Designing a nanobody against a putative restriction endonuclease domain

The chemical problem here is to cover aromatic and aliphatic side chains that lie among charged ones, on a mix of helix, strand and loop, while satisfying any polar groups that become buried. The target is a putative restriction endonuclease domain-containing protein from Oscillatoriales. None of these nanobodies has been made or assayed, so all structures and binding effects are computed.

Target: MSLHFARLKTIEKRQQYEQRGIREYWIVDPQARVVMLMVLVNGSYQATEFTGNQQIISRTFPELKLTAEQVLEAA

Starting nanobody: QVQLVESGGGLVQAGGSLRLSCAASGYTSDNYMSGWFRQAPGKEREGVAAMLIRNGFALYADSVKGRFTISRDKGKNTVYLQMDSLKPEDTATYYCAAMMFTIFELGEIQWGQGTQVTVSS

Structure prediction before any mutation:
């Protein structure tokens, strides 16, 4: 499956989540070693990338000190 | 469809203990995070503890460190919250939550219906 198809599936999922009003979702990419948080702001998603020992800033888990590498090591 | 069922809530005296269970169905892999949130009346829901299920890495809010322990039984797809040295301020509805990890797919957080924990002085 080419990288182009993977990007198309991500776009479709975002559009579905926008329609459902999903407030936050994550994209975890172990190959690129990145965790991306998608946060719904005024009807569209804003993306923030986290890598390495950066703490993930999540409205769902604000009290839990979780780093990108901890997520990626479990992914 | 993922479904989460909490159990184990109740009324307990300060200093006592309770053990919450959260059984998950509909997961096909261990590539997810699961944990507990709580909400007291008039307050915002807050995270209490979470676990990355594949490797067992556990996280705790500062307010519960040393008193609460999250654990899992992968064979039953169940997470537990052992709550010791309970205080009246731990009184809340406790919600189980779970979220899958995959490349190019991350579902919304799935929530249980909640179980009440009341700690009397």
């Amino acid at each position: 499956m080419s990288l182009h198809f993977a990007r198309l599936k991500t776009i479709e999922k975002r559009q579905q989540y926008e329609q459902r009003g999903i407030r936050e979702y994550w994209i975890v990419d172990p190959q690129a070693r990145v965790v991306m948080l998608m946060v719904l702001v005024n009807g569209s998603y804003q993306a923030t990338e986290f890598t390495g020992n950066q703490q993930i800033i999540s409205r769902t888990f604000p009290e839990l000190k979780l780093t990108a590498e901890q997520v990626l090591e479990a992914a | 469809q993922v479904q989460l069922v909490e159990s184990g809530g109740g009324l307990v005296q300060a200093g006592g203990s309770l053990r919450l269970s959260c059984a998950a169905s509909g997961y096909t892999s261990d590539n997810y995070m699961s944990g507990w949130f709580r909400q007291a009346p008039g307050k915002e829901r807050e995270g209490v503890a979470a676990m990355l299920i594949r490797n067992g890495f556990a996280l705790y809010a500062d307010s519960v460190k040393g008193r609460f322990t999250i654990s899992r039984d992968k064979g039953k797809n169940t997470v537990y919250l052992q709550m010791d040295s309970l205080k009246p301020e731990d009184t809340a509805t406790y919600y189980c939550a779970a979220m899958m990890f995959t490349i190019f797919e991350l579902g919304e957080i799935q929530w249980g219906q909640g179980t009440q924990v009341t700690v009397s002085s």

Numbering is sequential along each chain and follows no antibody scheme. Each trial makes replacements in the nanobody and is compared with the baseline, the best design so far.

1. L52D with L106I is predicted to weaken binding sharply. In the baseline, CDR2's L52 lies against target Q70 and A74, and CDR3's L106 hydrogen-bonds through its backbone to target Y17. The variant cannot be placed reliably. Burying aspartate beside alanine could be costly, but the two effects cannot be separated.

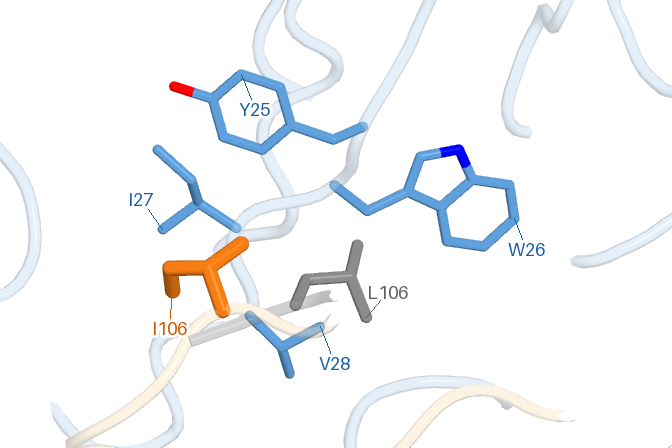
L106I near target Y25, W26, I27 and V28, with the old side chain gray, the new one orange and target residues blue. Dashes in these pictures mark polar contacts in a single prediction; the description keeps to bonds found in a majority of the models.

2. Pairing I103E with L106I is predicted to weaken binding. CDR3's I103 originally rests on target P30, whose nonpolar ring offers a carboxylate no partner. That mismatch is only a guess, since the modelled complex is too uncertain to read.

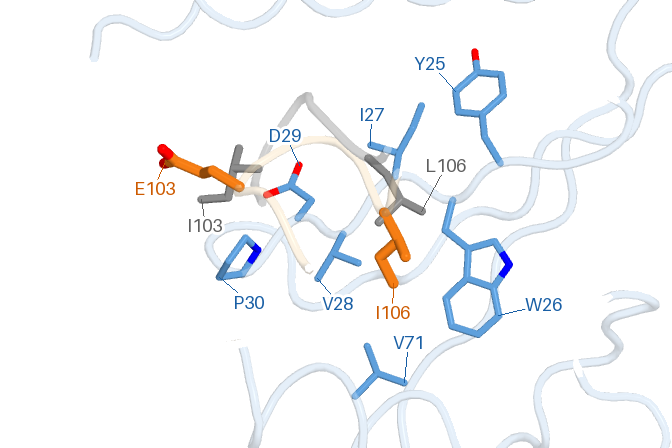
I103E and L106I with target Y25 through P30 and V71.

3. Predicted binding weakens greatly with M33A and F101Y. CDR1's M33 covers target W26 and F61, while CDR3's F101 meets target V28 and V71. Alanine removes hydrophobic bulk and tyrosine brings a hydroxyl toward the valines. Either might hurt, but no dependable structure emerges.

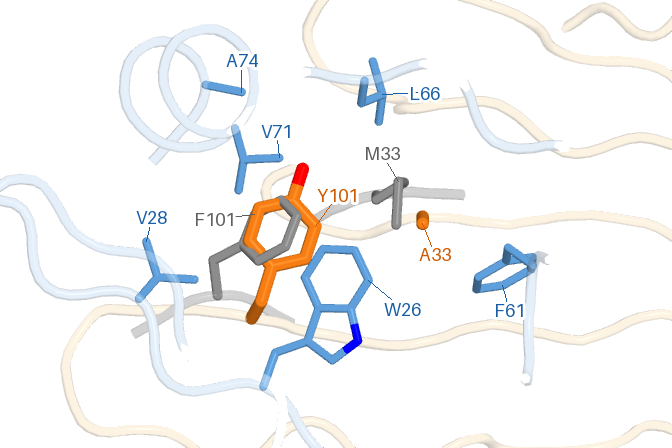
M33A and F101Y amid target W26, V28, F61 and V71.

4. L59Y plus F104L is predicted to weaken binding. CDR2's L59 sits against target L66, and CDR3's F104 only grazes target K13. Tyrosine may fit poorly where two leucines met, though the variant's position is too doubtful to tell.

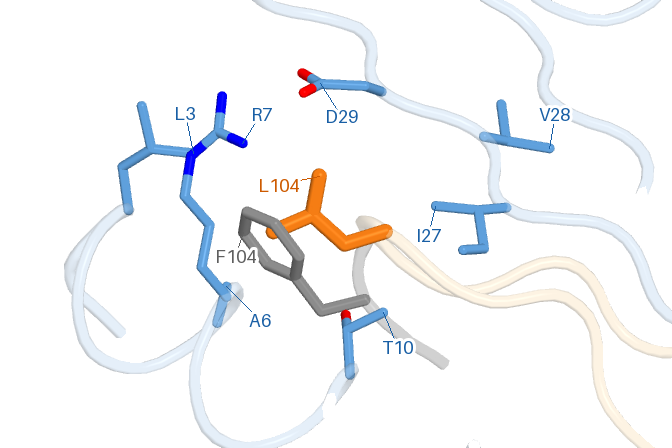
F104L near target L3, A6, R7 and T10.

5. M99W and I109L, both in CDR3, leave predicted binding about the same. Position 99 trades target W26 for F61, while position 109 goes from covering target T60 and F61 to brushing T60. CDR2 gains contacts with target L64 and L66 as other contacts lapse, so gains and losses may cancel. The baseline stays.

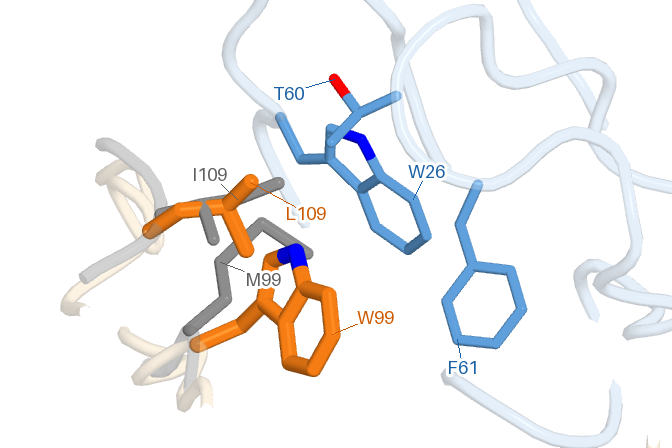
M99W and I109L beside target W26, T60 and F61.

6. Y32L with G107A is predicted to strengthen binding. CDR1's Y32 has no lasting contact, whereas leucine nestles against target V71 and A75. CDR3's G107 only skims target Y17, but A107 forms a backbone-to-backbone hydrogen bond with target W26, and the nanobody's E105 gains one with target V28. Alanine may steady the loop along this strand, although leucine's hydrophobic fit could matter as much. Both replacements enter the baseline.

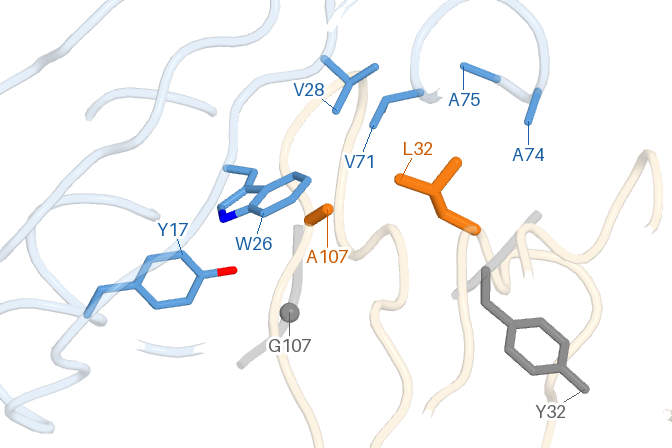
Y32L and G107A with target Y17, W26, V28, V71 and A75.

7. Combining E105Y and L106I is predicted to strengthen binding. In the baseline, E105 lies near the like charge of target D29. Tyrosine removes that likely repulsion, keeps the backbone bond to target V28 and extends over P30. Position 106 still touches target T10, K13 and Y25, exchanging I27 for Y17. Both are carried forward, and L106I's presence here suggests that its partners caused the losses in trials 1 and 2, though the baseline has since changed.

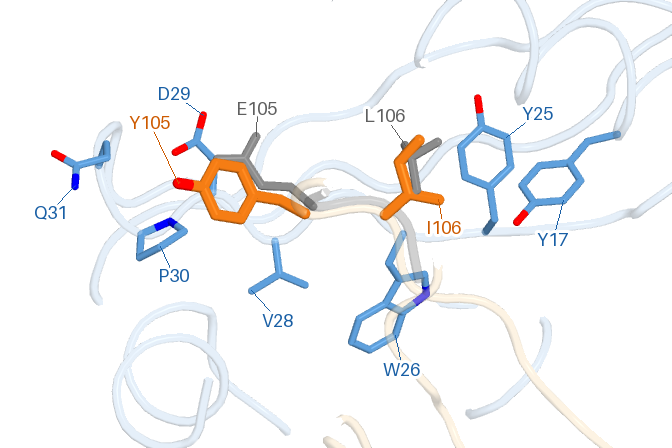
E105Y and L106I along target Y17, Y25, V28, D29 and P30.

8. L32W and A107W are predicted to weaken binding severely. Position 32 keeps target V71 but gives up A74 and A75 for W26. W107 retains its backbone bond and also presses on target W26 and V28, while the nanobody's F101 loses V28. Two large rings converging on one patch probably crowd it.

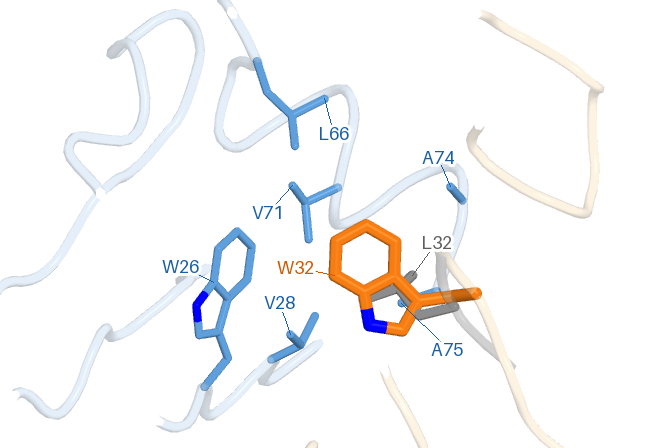
L32W among target W26, V71, A74 and A75.

9. With L52S and Y105L, binding is predicted to weaken. Serine keeps target A74 but loses Q70. L105 preserves the backbone bond, yet its side chain covers only target D29, leaving V28 and P30. Contacts shift elsewhere too, and the nanobody's G47 loses its hydrogen bond to target E63. Both smaller side chains plausibly bury too little surface.

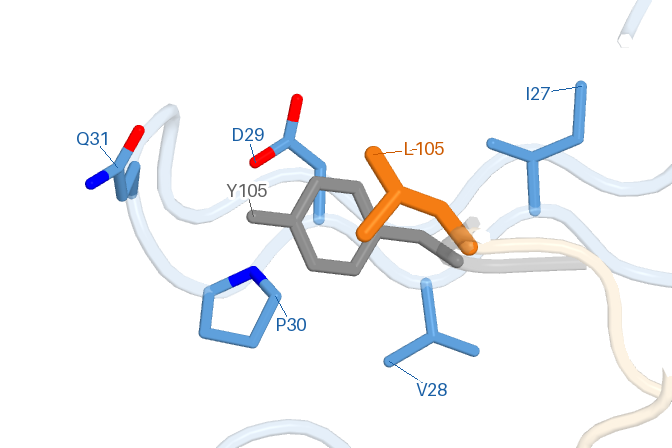
Y105L beside target V28, D29 and P30.

10. F57L together with M99L is predicted to strengthen binding. CDR2's position 57 stays against target Q70, position 99 keeps target W26 but releases F61, and the nanobody's F104 gains target F5. These contacts do little to explain the improvement, though leucine may be cheaper to immobilize than flexible methionine. Both replacements join the baseline.

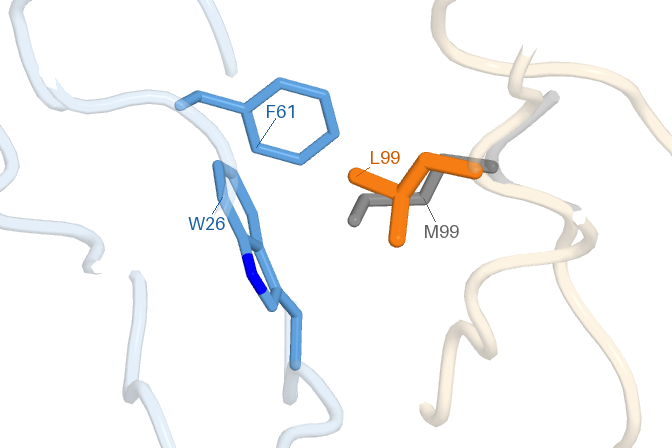
M99L next to target W26 and F61.

11. The M33I and F101L pair is predicted to weaken binding. Position 33 moves from target F61 and L66 to W26, and position 101 lets go of target V28. The salt bridge from the nanobody's E108 to target R20 also disappears. Both shorter side chains may lack the reach to fill their sites.

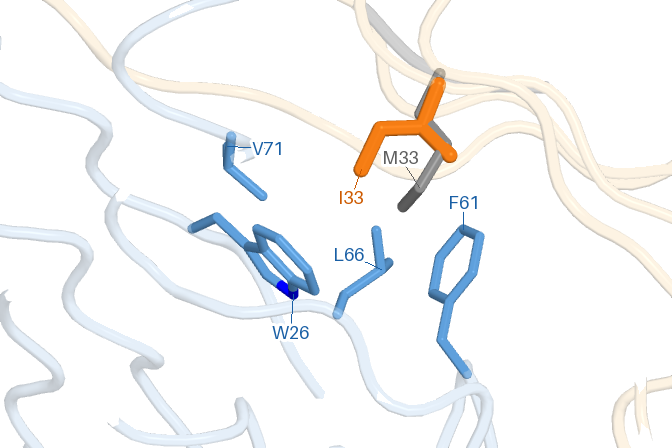
M33I with target W26, F61, L66 and V71.

12. Weaker binding is predicted for F101L with F104D. Leucine holds on to target V28 this time. The baseline's F104 spreads across target M1, F5, A6 and K9, whereas aspartate retains only K9. Lost nonpolar cover on that helix is a reasonable explanation, though F101L may contribute.

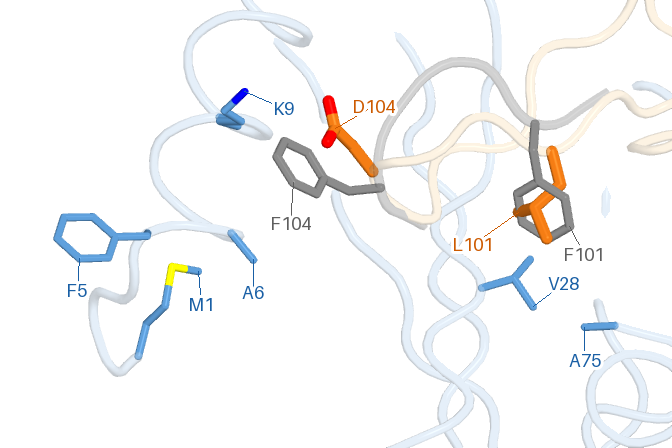
F101L and F104D with target M1, F5, A6, K9 and V28.

13. F104D with E108F is predicted to weaken binding drastically. D104 makes a salt bridge to target K9 but abandons the ring's other contacts. F108 lies among target Y17, I22 and Y25, sacrificing glutamate's hydrogen bond to Y17 and salt bridge to R20. Apparently the new interactions cannot repay the old ones.

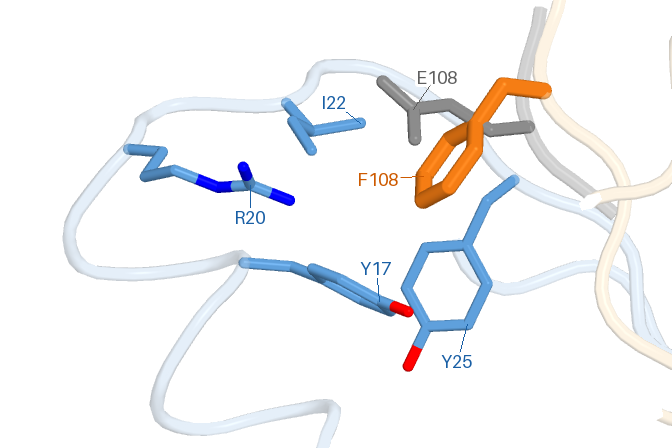
E108F among target Y17, R20, I22 and Y25.

14. L99F and E108S together are predicted to weaken binding. Phenylalanine adds target F61 to the W26 contact, while serine still touches target Y17 but loses the hydrogen bond and the R20 salt bridge. Since an aromatic at 99 was tolerated in trial 5, the missing carboxylate is the likelier cause.

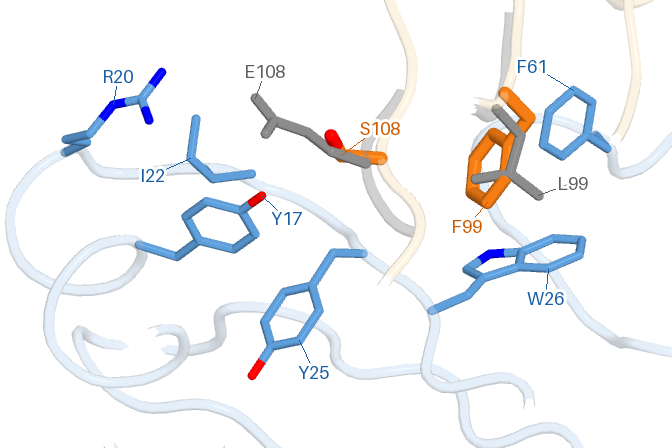
L99F and E108S with target Y17, R20, W26 and F61.

15. Predicted binding weakens when L57I accompanies F101D. Position 57 slips away from target Q70, and position 101 from target V28. Aspartate is a poor partner for valine, and isoleucine's earlier branch may shorten its reach, so both could contribute.

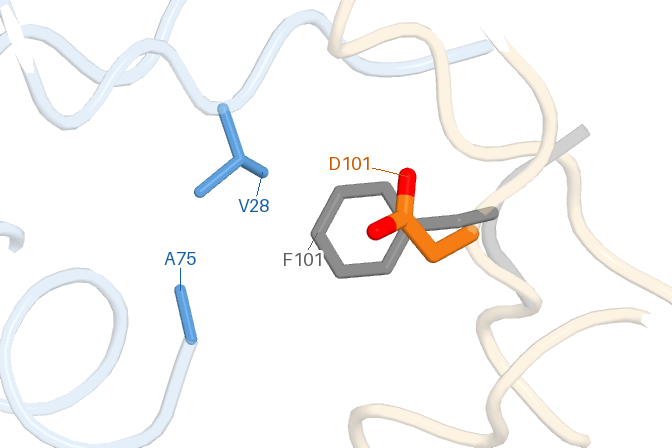
F101D near target V28 and A75.

16. F101L plus F104Y is predicted to weaken binding. Leucine only skims target V28, and tyrosine keeps target M1, F5 and K9 but loses A6. The E108 salt bridge to target R20 also goes. Every F101L variant fares worse, hinting that the ring matters, but the replacement is never tried alone.

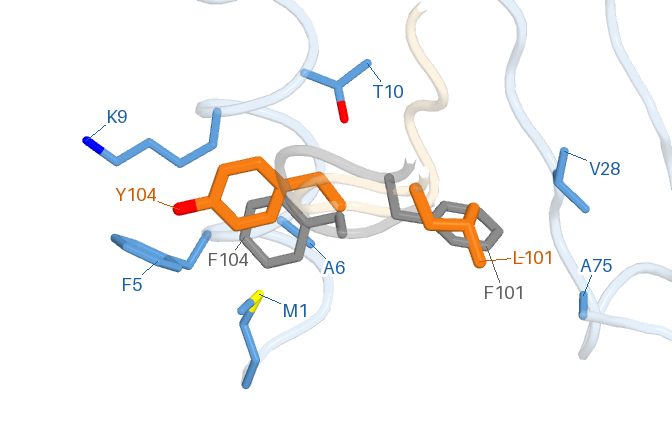
F101L and F104Y with target M1, F5, A6, K9 and V28.

The best design is the one from trial 10, carrying Y32L, F57L, M99L, E105Y, L106I and G107A. Its interface is modelled with confidence, and it is predicted to bind far more strongly than the starting nanobody.

Final nanobody: QVQLVESGGGLVQAGGSLRLSCAASGYTSDNLMSGWFRQAPGKEREGVAAMLIRNGLALYADSVKGRFTISRDKGKNTVYLQMDSLKPEDTATYYCAALMFTIFYIAEIQWGQGTQVTVSS

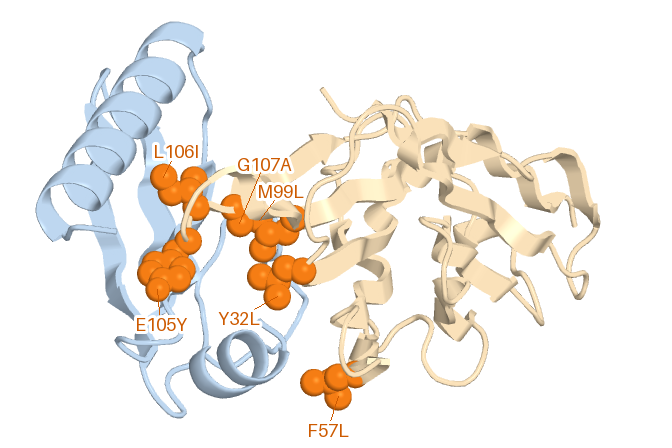
The final complex, with the target pale blue, the nanobody pale orange and side chains that differ from the start as orange spheres.

The predictions favor a CDR3 whose backbone pairs with target W26 and V28, using a small alanine at 107 and an uncharged tyrosine at 105 that reaches target P30. They favor phenylalanine at 101 against target V28 and at 104 against the N-terminal helix, isoleucine at 106 between target T10, K13, Y17 and Y25, and glutamate at 108 for target Y17 and R20. Elsewhere, medium-sized hydrophobic side chains do best: methionine at 33 for target F61 and L66, leucine at 99 for target W26, and leucines at 32, 52, 57 and 59 along the target's C-terminal stretch.

The same predictions argue against acids at 52, 101, 103 and 104, tryptophans at 32 and 107 together, shorter side chains at 33, 52 and 101, and loss of the charge at 108. Because the replacements all come in pairs, each single-position preference remains an inference.